Shaping a minibinder against an NTF2 family protein

A binder that settles on a mixed protein surface has to cover nonpolar side chains without stranding the polar groups between them, because any group that gives up water needs a new partner. The site considered here, on a nuclear transport factor 2 (NTF2) family protein from Thalassotalea, posed this problem. Its strands mingled aromatic, aliphatic and polar residues, and the neighbouring helices and loops carried charges of both signs. All structures and binding outcomes described here came from computation, and none was measured.

The target sequence was: MQTILTPNVDDIAIKQRLFSFANYADNREFSLLGEIFSEQVRLDYTSTFGGEVQNLSRQQLIDQWAEFLPGFELTWHHLSKVRVTINEDRASAEADIIASHFLGSHFWQLCGRYHFKLHRNSANPHWQIYELTLHFDSEQGDRQAIIEAHKSGL

The starting binder, a helical protein of 88 residues, was: MGAVVDAIVEDPEEFQMQLPSEKIIRHFLRKFRHLVNFLNLEQAQNMVEQLSELADEVEDEQLREVLEKMIEFLEERVEEVEEELAAQ

In the starting model, the binder's V4, F15, P20, I24 and F28 gathered around target W76, while its E10, E14 and Q18 met the target stretch from H78 to K81. A script chose the substitutions, and each variant was built on, and compared with, the best design so far, called the current lead.

The first variant carried M1L. The binder's N-terminal M1 made a backbone hydrogen bond to target Q140. One would expect this variant to bind more weakly than the starting design, which remained the lead. Leucine kept the hydrogen bond, as a bond made by the main chain allows, although binder H27 lost its contact with target F102. The local contacts offered no clear explanation for the decline.

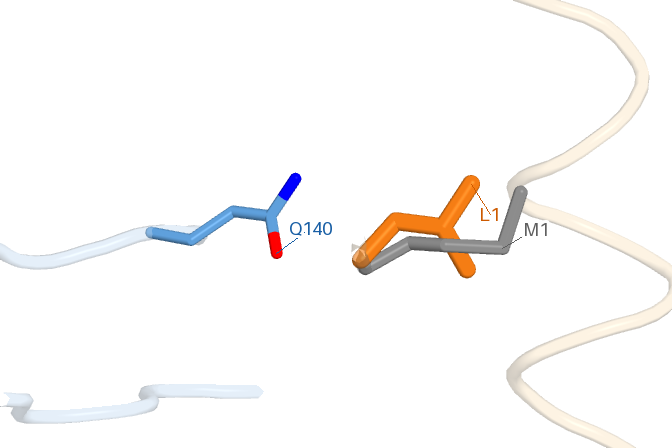
M1L beside target Q140, with the old side chain in gray, the new one in orange and target residues in blue. The close-ups each come from a single predicted structure, whose polar contacts are dashed; a bond that most other predictions lack is treated as absent in the text.

The next variant combined I24D and H34K, both in the binder's third helix. I24 lay against target L74 and W76, whereas H34 had no lasting contact. Set against the current lead, the variant was predicted to bind far more tightly, and both substitutions were carried forward. D24 only grazed target N23, and K34 only grazed target L74, but the whole binder shifted. Its M1 reached target F102 and its V4 reached H78 and I98, while its A3 drew back from I98 and its F15 from W76 and H78. The gain probably came from this new seating, and neither substitution could be credited alone.

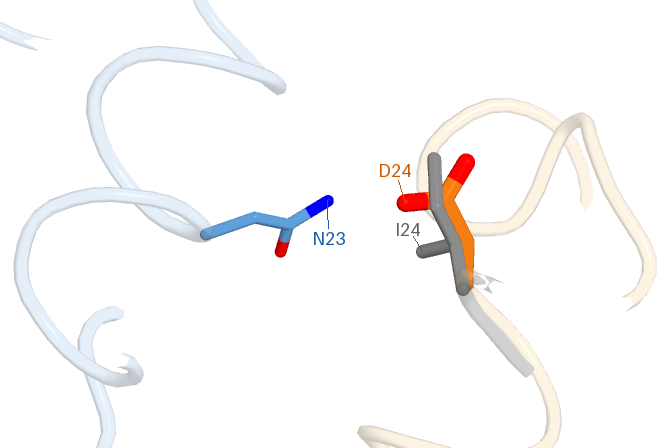
I24D near target N23, with the old binder overlaid on the new pose.

A3E altered the first helix, where A3 lightly brushed target I98 and Q109. Scored against the target, the variant showed essentially no change in predicted affinity, and the lead was retained. The glutamate rested on target C111 and formed a hydrogen bond with Q140. These contacts may simply have repaid the cost of drawing a carboxylate partly out of water.

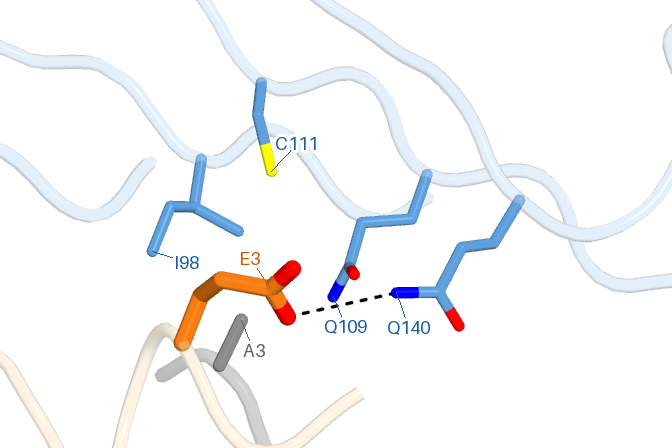
A3E among target I98, Q109, C111 and Q140.

A3V and I8H were then introduced together in the same helix. A3 sat at the fringe of target I98 and Q109, and I8 leaned on target W76. According to the model, this mutant should bind far less avidly than the current lead, and it was discarded. Neither new residue held a steady contact, and the binder adopted a different pose. A polar imidazole may have been a poor replacement for isoleucine against the tryptophan, but valine, which favors helices less than alanine does, could also have contributed.

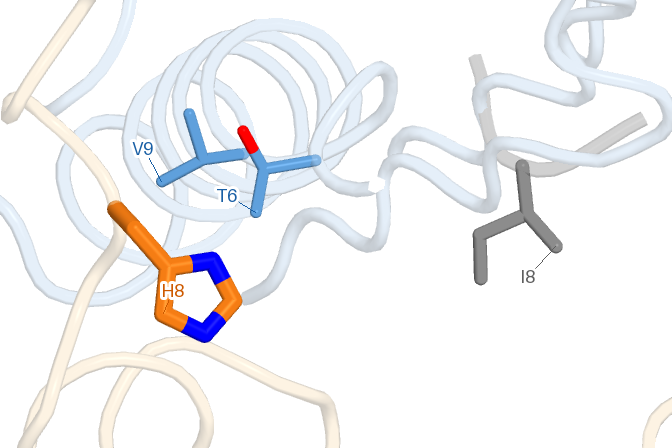
I8H with target T6 and V9, the old binder overlaid on the new pose.

F38H changed a third-helix residue whose ring lay against target F102. With this substitution, the computed affinity fell sharply, so F38 was kept. The histidine found no stable partner, and the binder docked differently. Although histidine is also aromatic, it is smaller and much more polar, which suggested that this contact depended on a broad hydrophobic ring.

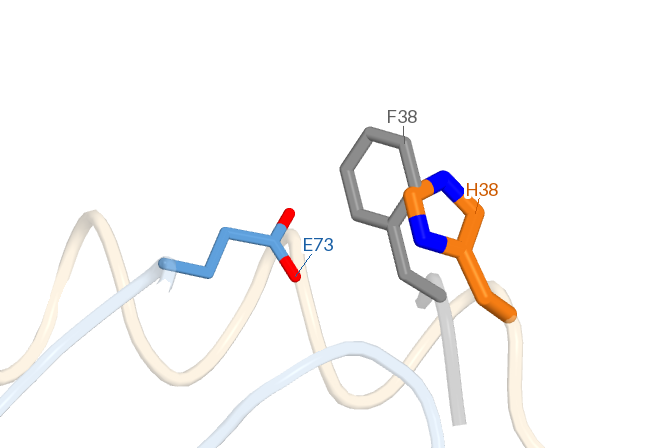
F38H with target E73, the old binder overlaid on the new pose.

Another variant paired M1L with F28E. In the current lead, M1 nestled among target W76, F102 and F107, and F28, in the third helix, also covered W76. One would expect the pair to bind much more weakly than the lead, and it was not adopted. L1 retained only a glancing contact with target W76, while E28 lay loosely beside target N23 and N27. Both positions had thus largely let go of the aromatic patch, a surface ill suited to a carboxylate. M1L had already been unfavorable in the starting design, so the loss could not be assigned to F28E alone.

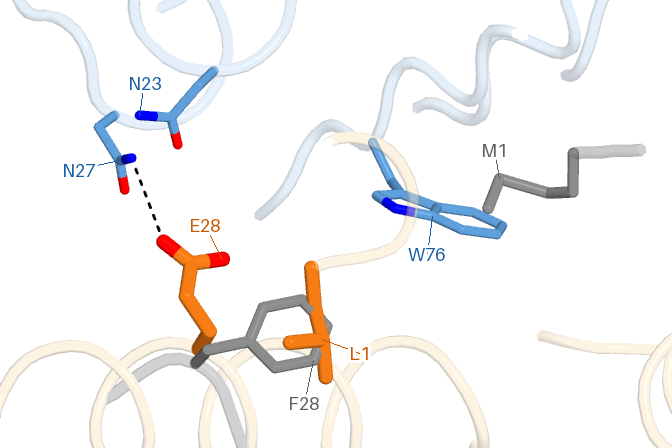
M1L and F28E with target N23, N27 and W76, the old binder overlaid on the new pose.

E14Q removed a charge from the second helix. E14 rested on target S80 and was hydrogen-bonded to the backbone of K81 and V82. In the prediction, the variant and the current lead bound about equally well, and the lead stood. Glutamine preserved both backbone interactions and exchanged the S80 contact for one with V82. Elsewhere, binder K34 gained a salt bridge to target E73 amid several other gains and losses. The negative charge at position 14 therefore appeared dispensable when hydrogen bonding was maintained.

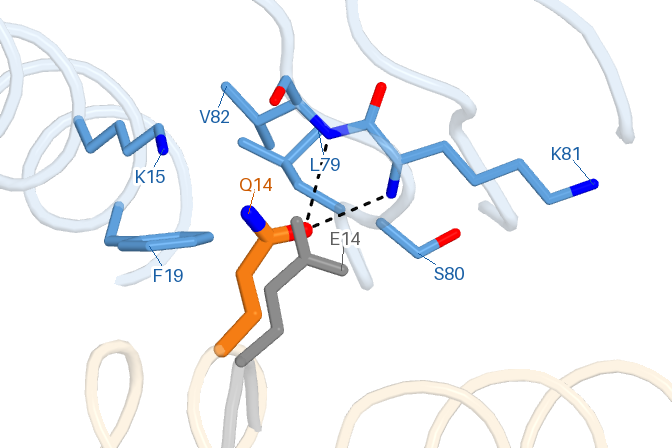
E14Q beside target K15, F19 and the stretch from L79 to V82.

E14H replaced the same glutamate, with its S80 contact and its bonds to the target backbone, by an imidazole. This variant registered a gain in predicted affinity and became the current lead. H14 still bonded to the backbone of target K81 and V82, and it also packed against those residues and F19. Nearby, binder D11 engaged target S80 and the K81 backbone, and binder F15 returned to target H78. Histidine probably suited this spot because it supplied both hydrogen bonding and a flat face for packing.

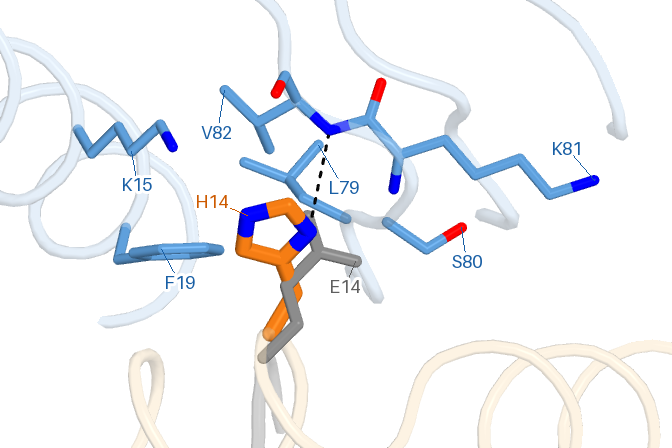
E14H beside target K15, F19 and the stretch from L79 to V82.

D11H fell in the loop between the binder's first two helices, where D11 touched target S80 and bonded to the backbone of K81. The model indicated that this mutant should bind far less avidly than the current lead, so D11 stayed. No reliable bound arrangement emerged, leaving no new contacts to inspect. A short carboxylate is a good acceptor for a backbone NH, and the bulkier ring may have been unable to take its place.

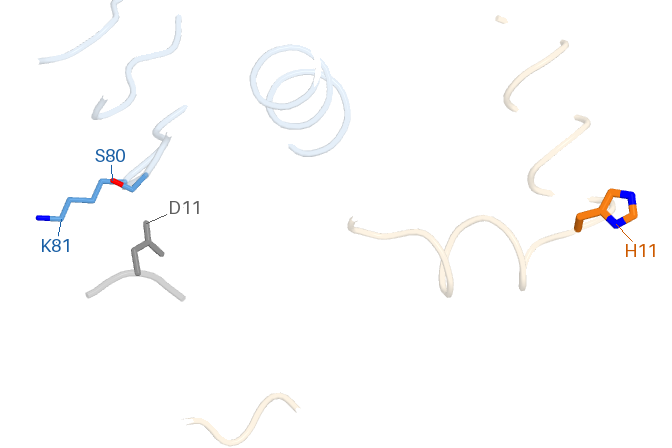
D11H near target S80 and K81, with the variant overlaid on the earlier design's pose.

A7N enlarged a first-helix alanine that just reached target H78, S80 and I98. With A7N, the modelled affinity dropped steeply, and the substitution was rejected. The binder could not be placed on the target with confidence. Slight contacts need not mean spare room, and asparagine may have crowded the interface or destabilized the helix.

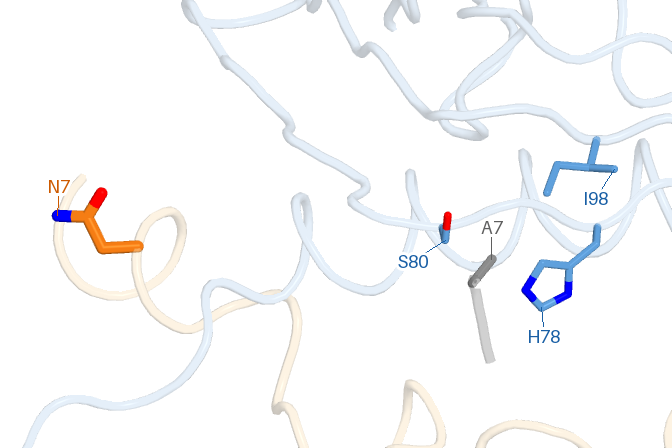
A7N near target H78, S80 and I98, with the variant overlaid on the earlier design's pose.

F15I exchanged a second-helix phenylalanine, which lay on target H78, for a branched aliphatic residue. One would expect this variant to bind far more weakly than the current lead, which was kept. I15 made no persistent contact, and the binder took up another pose. Since both side chains are hydrophobic, the reach and flat shape of the phenyl ring probably mattered.

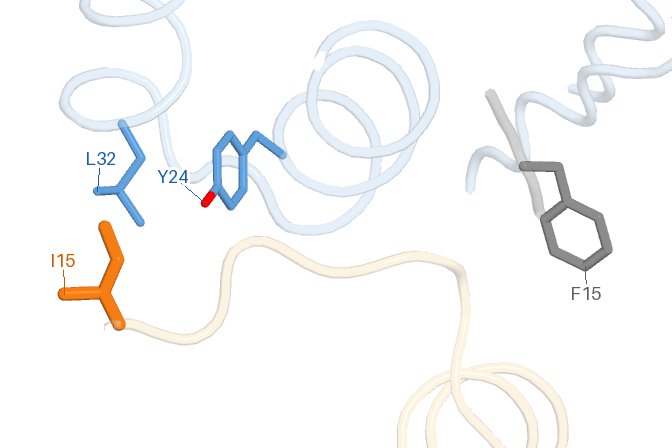
F15I with target Y24 and L32, the old binder overlaid on the new pose.

L35R placed a charge in the third helix, where L35 contacted target W76 and F102. Against the current lead, the variant was computed to be a much weaker binder, and it was set aside. The prediction gave no trustworthy pose. Arginine can stack on aromatic rings, but here its long, strongly hydrated side chain presumably could not occupy the nonpolar space that leucine had filled.

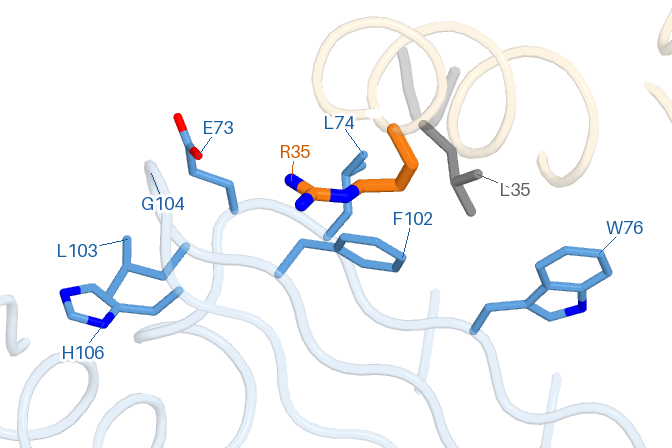
L35R near target E73, L74, W76 and F102, with the variant overlaid on the earlier design's pose.

H14F and K34E were tested together. H14 packed on target F19, K81 and V82 and bonded to the backbone of the latter two, while K34 lay on target L74. The variant showed a large loss in predicted affinity and was not retained. F14 packed on target F19, S80 and V82 but lacked the hydrogen bonds, and E34 still touched L74. Binder D11 lost its hold on target S80 and K81, and binder I8 left W76. The missing bonds were one plausible cause, and a new negative charge near target E73 was another, but the two were not separated.

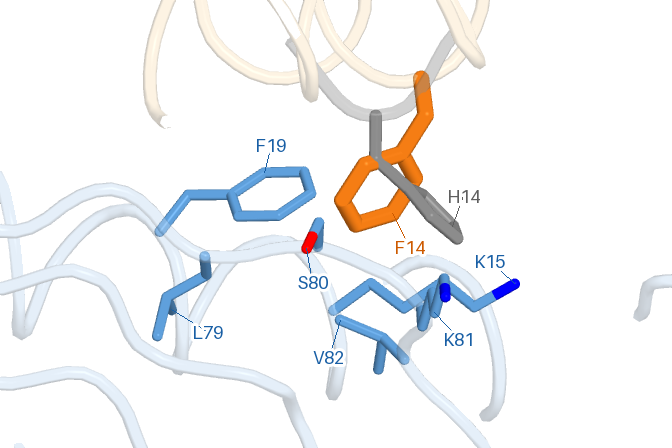
H14F beside target K15, F19 and the stretch from L79 to V82.

K31V shortened a third-helix lysine that formed a salt bridge with target D26. By prediction, this mutant should bind more avidly than the current lead, and it took over that role. V31 fitted against target L74, W76 and F102. The binder's A3, Q18 and K23 also gained contacts, while its M1 and V4 lost some. Covering these nonpolar side chains was probably worth more than the salt bridge, an interaction with which water competes strongly.

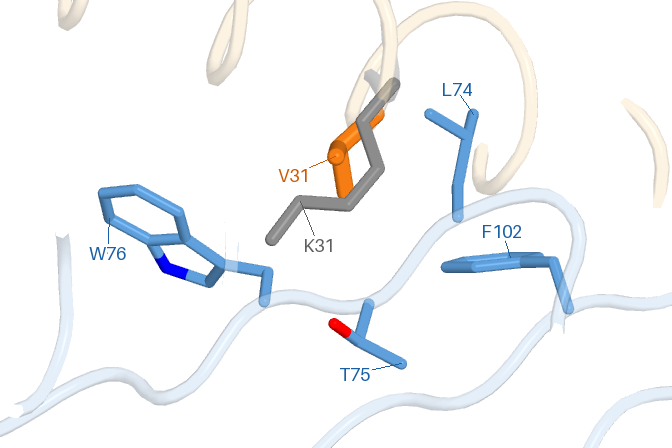
K31V among target L74, T75, W76 and F102, with the old binder overlaid on the new pose.

D24S trimmed a third-helix aspartate that by now touched target N23 and was hydrogen-bonded to N27. With D24S, the predicted affinity stayed about where it was, and D24 was retained. Serine only skimmed target N23 and lacked the bond to N27, which suggested that neither that bond nor the charge contributed much.

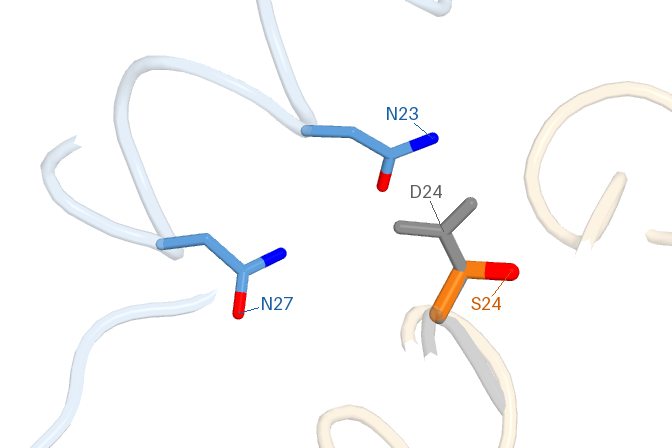
D24S beside target N23 and N27.

The best design overall was therefore the K31V variant, which carried E14H, I24D, K31V and H34K. It had a confidently modelled interface and was predicted to bind far more tightly than the starting design.

Its sequence was: MGAVVDAIVEDPEHFQMQLPSEKDIRHFLRVFRKLVNFLNLEQAQNMVEQLSELADEVEDEQLREVLEKMIEFLEERVEEVEEELAAQ

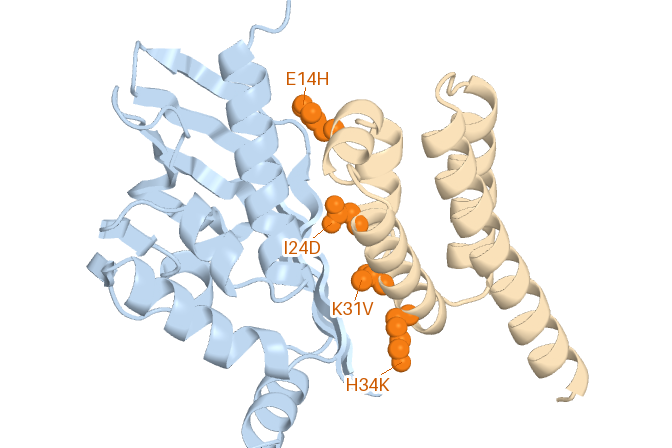
The final complex, with the target in pale blue, the binder in pale orange and the side chains that differ from the start as orange spheres.

Taken together, the predictions favored a hydrophobic face on the binder's third helix, laid over target L74, W76, F102 and F107. This meant a compact nonpolar residue at position 31, leucine at 35 and phenylalanine at 38. They also supported keeping M1, I8, F28 and K34, the last of which paired with target E73, although the evidence for I8, F28 and K34 came only from double substitutions.

Around target H78 to V82, the predictions favored phenylalanine at binder position 15, a small alanine at 7, aspartate at 11 and, at 14, a histidine able both to pack and to bond to the target backbone. Position 3 tolerated glutamate and position 24 serine, without benefit. The changes to avoid, on this computed evidence, were polar or charged residues on the aromatic patch, bulkier replacements at 7 and 11, and the loss of the ring at 15.